Design review: a nanobody against a helical face of a DUF5071 domain protein

The most distinctive residue of this site is a tryptophan on one of the target's helices, with a glutamate beside it in sequence and a mostly nonpolar helical surface nearby. The target is a DUF5071 domain-containing protein from Pseudomonadota, and the binder is a nanobody. Structures and binding effects alike are computed here, not measured; whether any of these designs really binds is unknown.

Target sequence: MRSDLAALLPKDKMDTERAKAIIALNHAEVEPLLPALLEWMQDINWPVAQVLQPFLARVGRPLAPHVRNVLETDDDVWKGWVLRHIVAESPELQAMLGGDIERLANHPTPGERAEELDILAKELLA
Starting binder: QVQLVESGGGSVQAGGSLRLSCAASGSTSNLLRVGWFRQAPGKEREGVAALSRVTGSTYYADSVKGRFTVSLDNAKNTVYLQMNSLKPEDTALYYCAAVELSSGTNPRFGGYEYWGQGTQVTVSA

Predicted complex (target, then binder):
Amino acid sequence: MRSDLAALLPKDKMDTERAKAIIALNHAEVEPLLPALLEWMQDINWPVAQVLQPFLARVGRPLAPHVRNVLETDDDVWKGWVLRHIVAESPELQAMLGGDIERLANHPTPGERAEELDILAKELLA
Amino acid sequence: QVQLVESGGGSVQAGGSLRLSCAASGSTSNLLRVGWFRQAPGKEREGVAALSRVTGSTYYADSVKGRFTVSLDNAKNTVYLQMNSLKPEDTALYYCAAVELSSGTNPRFGGYEYWGQGTQVTVSA
């Protein structure tokens, strides 16, 4: 494990150069960074988020526990960006997160319903 | 190794203000998130405020939103908690805590690995 992993991360929402360098790393180097990379999905409109989104949608299984952690927060907007732009594009994540998607579809919190996450979850289950 | 030392606690009347400091030392470059927790007698420790070193985003418990502000001075490796409009229910032992990148966690108030010893805040009616 690299001892200075934080040095690889984008410095701010405009640092697309570090984001591009990250998506070129091998799988072992990327895995420890995944939780931090998901934080950049808190606003899909950030330039860094635009660079990272297609890569994160292709990660598959290693991303599942981190997506689950996002779904357990109270940031319903962040959940929406992750579901729509990562989970919806990943059949593997949809399969692994089936229980979490069913919970959203059937037992959404008021905030999750306000962000229409229940509607999205029902579409993913179809 | 990371060491966290809180300071700035004390006694204050309701409506008053305090500023807590948490000095971080050791191998701090990979700290992902720093936060403040509190524990009142007979209650479980609860998250109060947190700051991501990844995005700079801040997070607050509903009970303190609008009254408390968390901030970070990277040059001094010090995190602050500005507490305004204090209430008696804010009385607690306040802890600084941090999470490393390698911990693999996203929860705002979960997964903290490093803890200070705490600083007491007492708010009298």

Residues are counted sequentially along each chain as shown. The tryptophan is target Trp40, its neighbor target Glu39. In the starting model, binder Val54 and Thr55 in CDR2 lie against both, while binder Ser57 and Tyr59 hydrogen-bond to target Gln42. In CDR1, binder Asn30 hydrogen-bonds to the backbone of target Ser3 and Ala6. CDR3 covers the rest: binder Leu101 meets target Leu5, Asn106 reaches target Pro35 and the backbone of His66, Pro107 rests on target Asn69, and Arg108 forms salt bridges with target Asp74 and Asp75. Each trial below makes one substitution in the reference, meaning the best design so far.

1. Trial 1 is P107S, in CDR3, and it appears to be neutral by prediction. The reference is unchanged. Binder Pro107 rests against target Asn69; Ser107 keeps only a marginal contact there. Elsewhere, binder Thr55 gains a hydrogen bond to target Glu39. Serine is smaller and more polar, so less contact is unsurprising, and the new hydrogen bond may offset it.

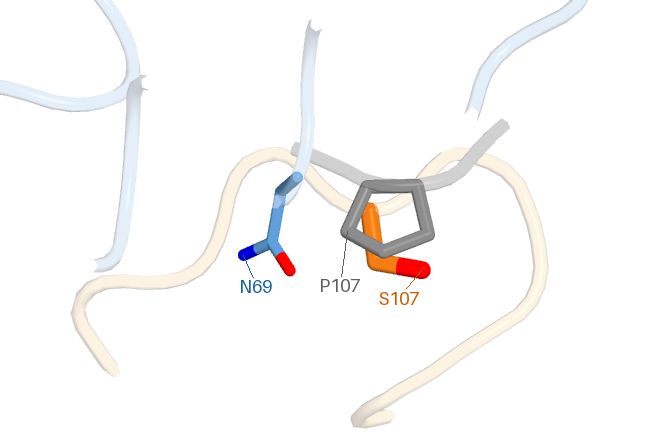
P107S beside target Asn69, with the old side chain in gray, the new one in orange and the target residue in blue. The close-ups each come from a single predicted structure, whose polar contacts are dashed; only those that persist from model to model count as bonds in the text.

2. Trial 2 is N106V, in CDR3, and it is expected to weaken binding. The reference stays. Binder Asn106 sits against target Pro35 and its side chain hydrogen-bonds to the backbone of target His66. Val106 has neither contact and only grazes target Asn69. A likely reason is that valine, being nonpolar, cannot replace the lost hydrogen bond.

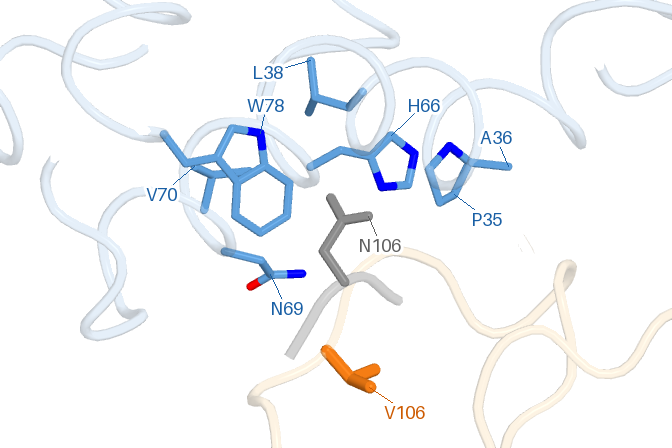
N106V among target Pro35, Ala36, Leu38, His66, Asn69, Val70 and Trp78.

3. Trial 3 is L32F, in CDR1, and its predicted affinity stands level with that of the reference, which is kept. Binder Leu32 has only a slight contact with target Ala36, and Phe32 has no lasting contact with the target at all. The larger aromatic ring brings no new contact in this background, which fits the flat result.

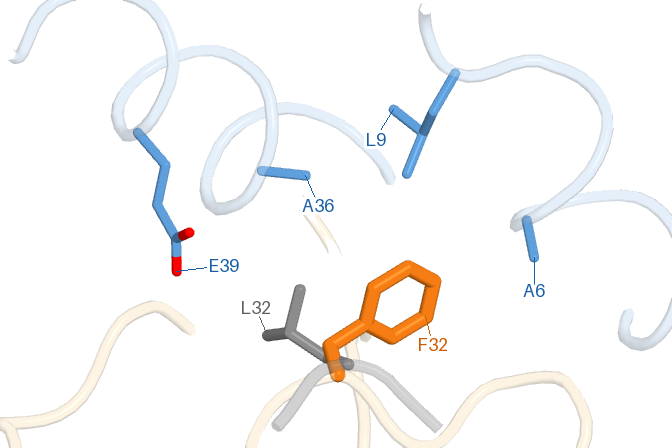
L32F near target Ala6, Leu9, Ala36 and Glu39.

4. Trial 4 is T55N, in CDR2, and predicted binding to the target is preserved. The reference does not change. Binder Thr55 lies against target Glu39 and Trp40. Asn55 stays against Trp40, hydrogen-bonds to the backbone of Glu39 and adds a hydrogen bond to target Gln42. Both side chains are small and polar, and the added hydrogen bonds probably do little more than replace the contact given up at Glu39.

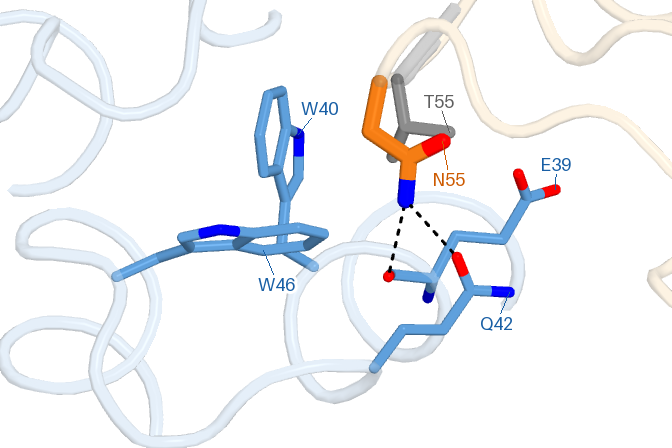
T55N near target Glu39, Trp40, Gln42 and Trp46.

5. Trial 5 is P107L, at the CDR3 position of trial 1, and it appears to boost binding in the prediction. It is carried forward as the new reference. Binder Leu107 rests on target Asn69, just as Pro107 did. The visible gain is next door, where binder Asn106 now also lies against target Val70 and Trp78. The benefit may therefore come partly through this neighbor, though the contacts do not prove it.

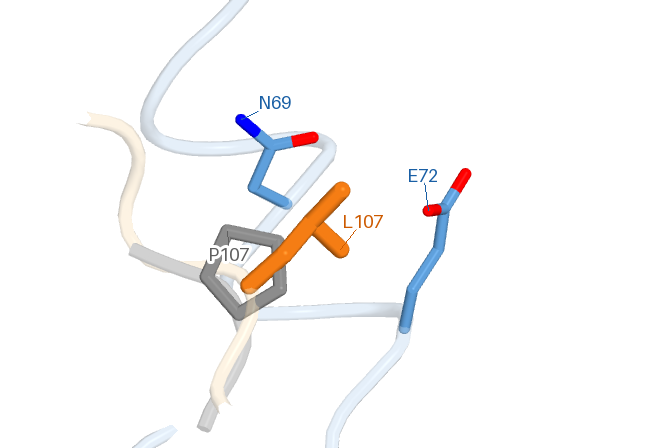
P107L beside target Asn69 and Glu72.

6. Trial 6 is E100D, in CDR3, and it is expected to leave binding as it is. The reference is retained. Binder Glu100 has a faint contact with target Arg2, which Asp100 loses; binder Asn30 also gives up its contact with target Asp4. Aspartate keeps the negative charge on a shorter side chain. Since the original contact was so slight, its loss plausibly costs little.

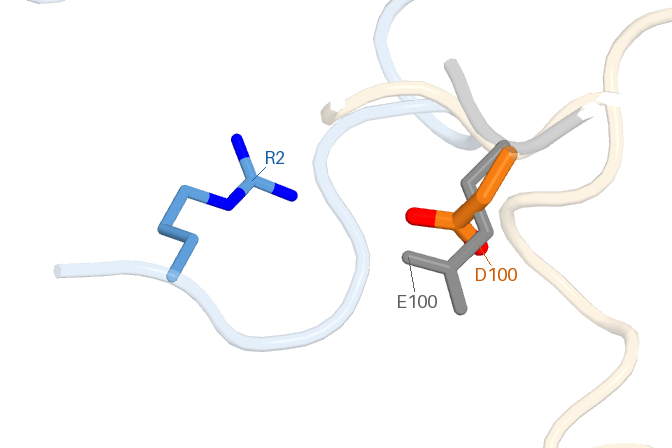
E100D near target Arg2.

7. Trial 7 is L32F again, now alongside Leu107, and its predicted affinity stands above that of the reference. It is carried forward. In this background binder Leu32 already rests on target Ala36, and Phe32 spreads over target Pro35, Ala36 and Glu39. Binder Val54 moves from Glu39 to target Leu9, binder Leu101 reaches target Ala6, and binder Asn106 hydrogen-bonds to the backbone of Pro35. The larger ring probably helps here because it now has target surface to cover, as it did not in trial 3.

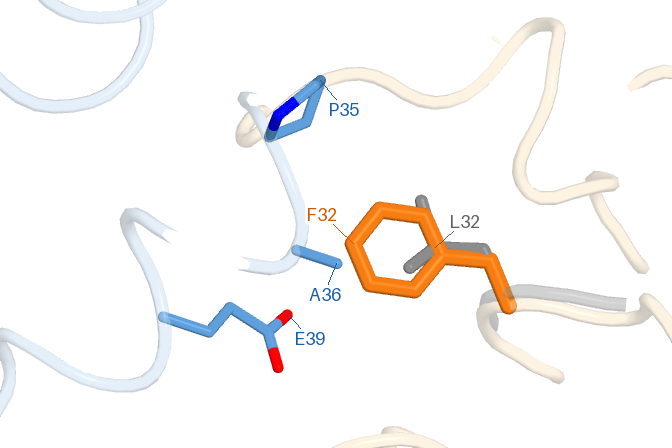
L32F against target Pro35, Ala36 and Glu39.

8. Trial 8 is S102A, in CDR3, and predicted binding is preserved. The reference stays in place. Binder Ser102 lies at the margin of target Leu5 and Pro32, and Ala102 touches the same two residues just as lightly. Removing the hydroxyl costs no recorded hydrogen bond to the target, which is consistent with no change.

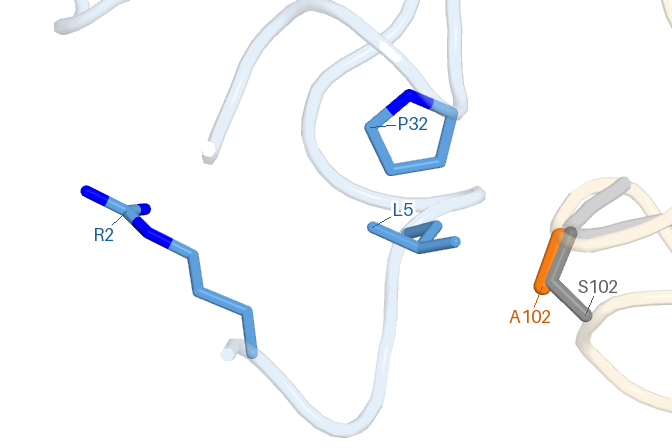
S102A near target Arg2, Leu5 and Pro32.

9. Trial 9 is S102E, at the same position, and it appears to be neutral by prediction. The reference is not replaced. Where binder Ser102 makes only light contact with target Leu5 and Pro32, Glu102 settles more fully against Leu5. The extra contact sets a charged side chain beside a nonpolar one, a pairing that plausibly earns little.

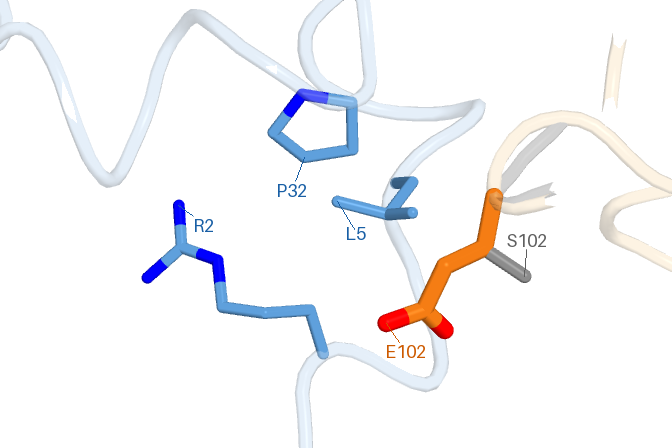
S102E near target Arg2, Leu5 and Pro32.

10. Trial 10 is N106W, in CDR3, and it is expected to weaken binding by a large margin. The reference holds. Binder Asn106 hydrogen-bonds to the backbone of target Pro35 and lies against Pro35, Asn69, Val70 and Trp78. Trp106 instead meets target Glu39, Thr73 and Trp78, and the whole binder shifts. Binder Phe32 loses Pro35, Val54 loses Leu9 and Leu101 loses Ala6. The likeliest reason is size: tryptophan seems too bulky for the space asparagine fills.

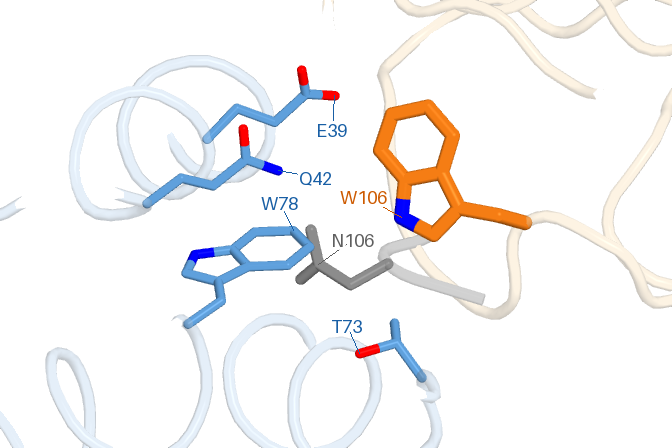
N106W near target Glu39, Gln42, Thr73 and Trp78, with the old binder laid onto the new pose.

11. Trial 11 is N30S, in CDR1, and its predicted affinity stands below that of the reference, which is kept. Binder Asn30 rests on target Leu5 and its side chain hydrogen-bonds to the backbone of target Ala6. Ser30 retains just a light touch on Ala6. Binder Leu101 gains target Leu33, but Val54 loses target Leu9. Serine can also hydrogen-bond, but it is shorter, which may be why the contact is lost.

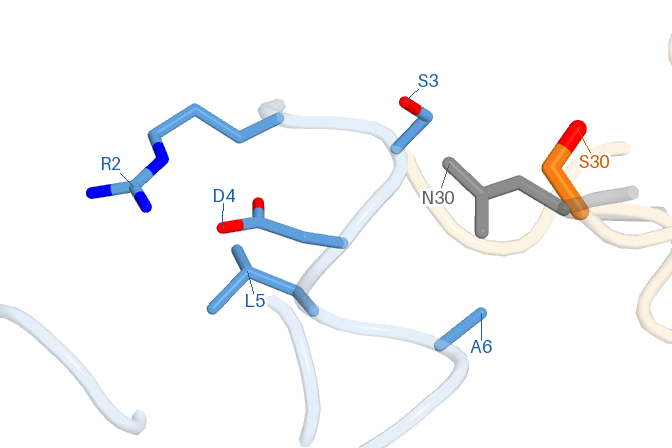
N30S near target Arg2, Ser3, Asp4, Leu5 and Ala6.

12. Trial 12 is T105N, in CDR3, and predicted binding is preserved. The reference is unaltered. Binder Thr105 has slight contacts with target Pro35 and Asn69, and Asn105 has the same ones. One polar side chain replaces another at the edge of the interface, so a flat result is reasonable.

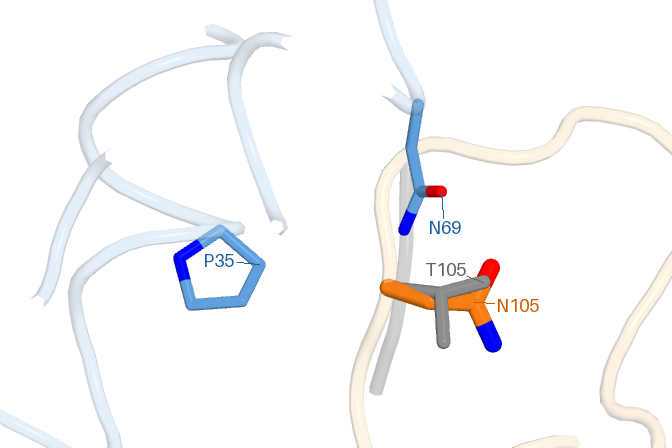
T105N near target Pro35 and Asn69.

13. Trial 13 is L107T, in CDR3, and it appears to be neutral by prediction. The reference remains. Binder Leu107 rests on target Asn69 and Glu72; Thr107 keeps Asn69 and drops Glu72. Threonine is smaller and more polar than leucine, yet the prediction shows no penalty, so the contact with Glu72 probably contributes little.

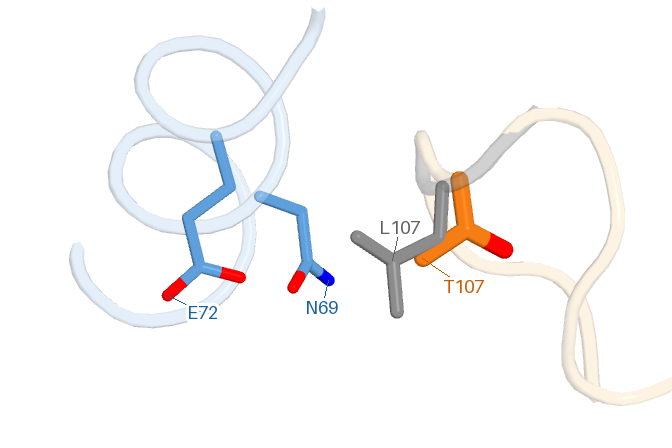
L107T beside target Asn69 and Glu72.

14. Trial 14 is V54K, in CDR2, and it is expected to weaken binding severely. The reference stands. Binder Val54 sits among target Leu9, Ala36 and Trp40. With Lys54 the prediction no longer settles on a reliable placement of the binder, so no new contacts can be read. The probable cause is a long, charged side chain where a small nonpolar one had nonpolar neighbors.

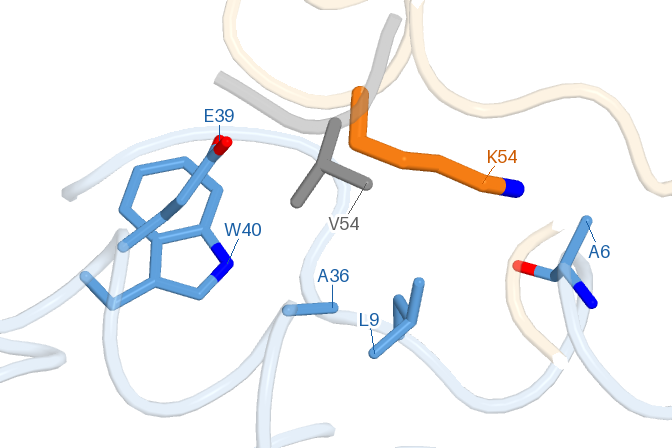
V54K near target Ala6, Leu9, Ala36, Glu39 and Trp40, with the variant laid onto the earlier design's pose.

15. Trial 15 is L107I, in CDR3, and its predicted affinity stands above that of the reference. It is carried forward. Binder Ile107 keeps target Asn69 but not Glu72. Elsewhere, binder Lys65 forms a salt bridge with target Asp74, and binder Arg108 lies against target Thr73. Leucine and isoleucine are equal in size and both nonpolar, so the direct contacts do not explain the gain; the neighboring ones may.

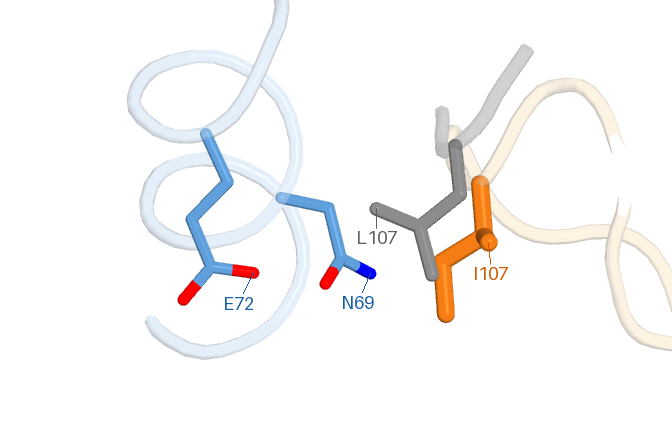
L107I beside target Asn69 and Glu72.

16. Trial 16 is R108P, in CDR3, and predicted binding is preserved. The reference is kept. Binder Arg108 lies against target Thr73 and forms salt bridges with target Asp74 and Asp75. Pro108 has no charge to offer and only skims Thr73, while binder Tyr59 gains a hydrogen bond to target Gln42. The salt bridges may be worth less than they look, or the new hydrogen bond may compensate.

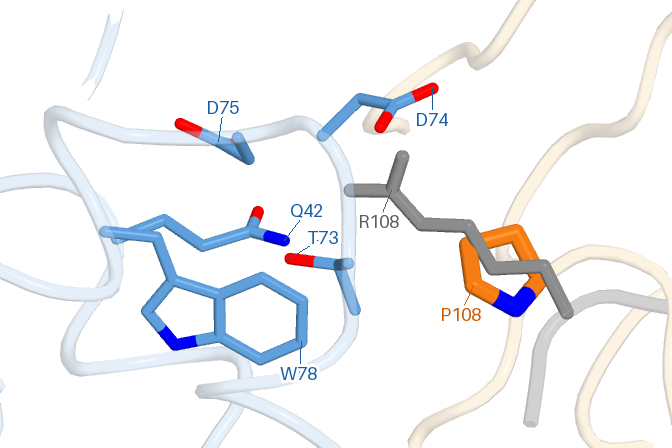
R108P near target Gln42, Thr73, Asp74, Asp75 and Trp78.

The overall best is the design from trial 15. It carries two substitutions relative to the start, L32F and P107I, the latter reached by way of leucine, and it is predicted to bind far better than the starting design.

Final binder: QVQLVESGGGSVQAGGSLRLSCAASGSTSNLFRVGWFRQAPGKEREGVAALSRVTGSTYYADSVKGRFTVSLDNAKNTVYLQMNSLKPEDTALYYCAAVELSSGTNIRFGGYEYWGQGTQVTVSA

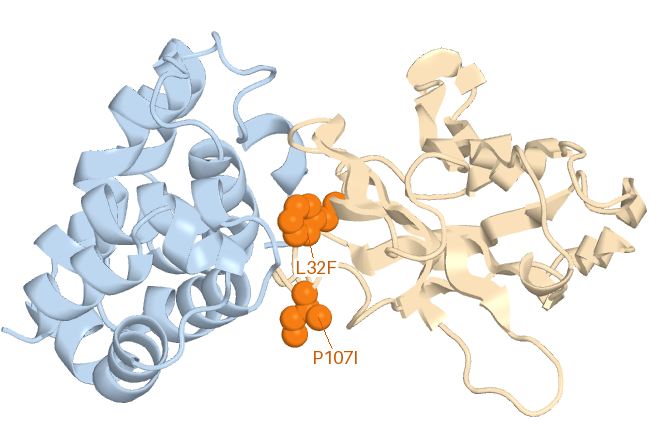
The whole final complex, with the target in pale blue, the binder in pale orange and the side chains that differ from the start as orange spheres.

What this target wants from a binder

The predictions favor a small nonpolar side chain at binder position 54, facing target Leu9, Ala36 and Trp40. Valine serves there, and lysine is the change to avoid.

At position 106 they favor asparagine, which combines a hydrogen bond to the target backbone with contacts around target Pro35, Val70 and Trp78. Valine is predicted to be worse and tryptophan far worse, so neither polarity nor modest size should be given up.

At position 30, asparagine is favored over serine for its reach to the backbone near target Ala6.

At position 32, phenylalanine is favored over target Pro35, Ala36 and Glu39, but only once position 107 has changed. A substitution that does nothing in one background can deserve a second try in another.

Position 107, beside target Asn69, favors isoleucine. Leucine improves on proline, serine matches proline and threonine matches leucine, so being nonpolar is not the whole story, and part of the gain may come through neighboring residues.

Positions 55, 100, 102 and 105 tolerate the changes tried. So does 108, where arginine's salt bridges with target Asp74 and Asp75 look attractive but do not appear essential. These positions offer room for other needs, while 30, 54 and 106 are best left alone.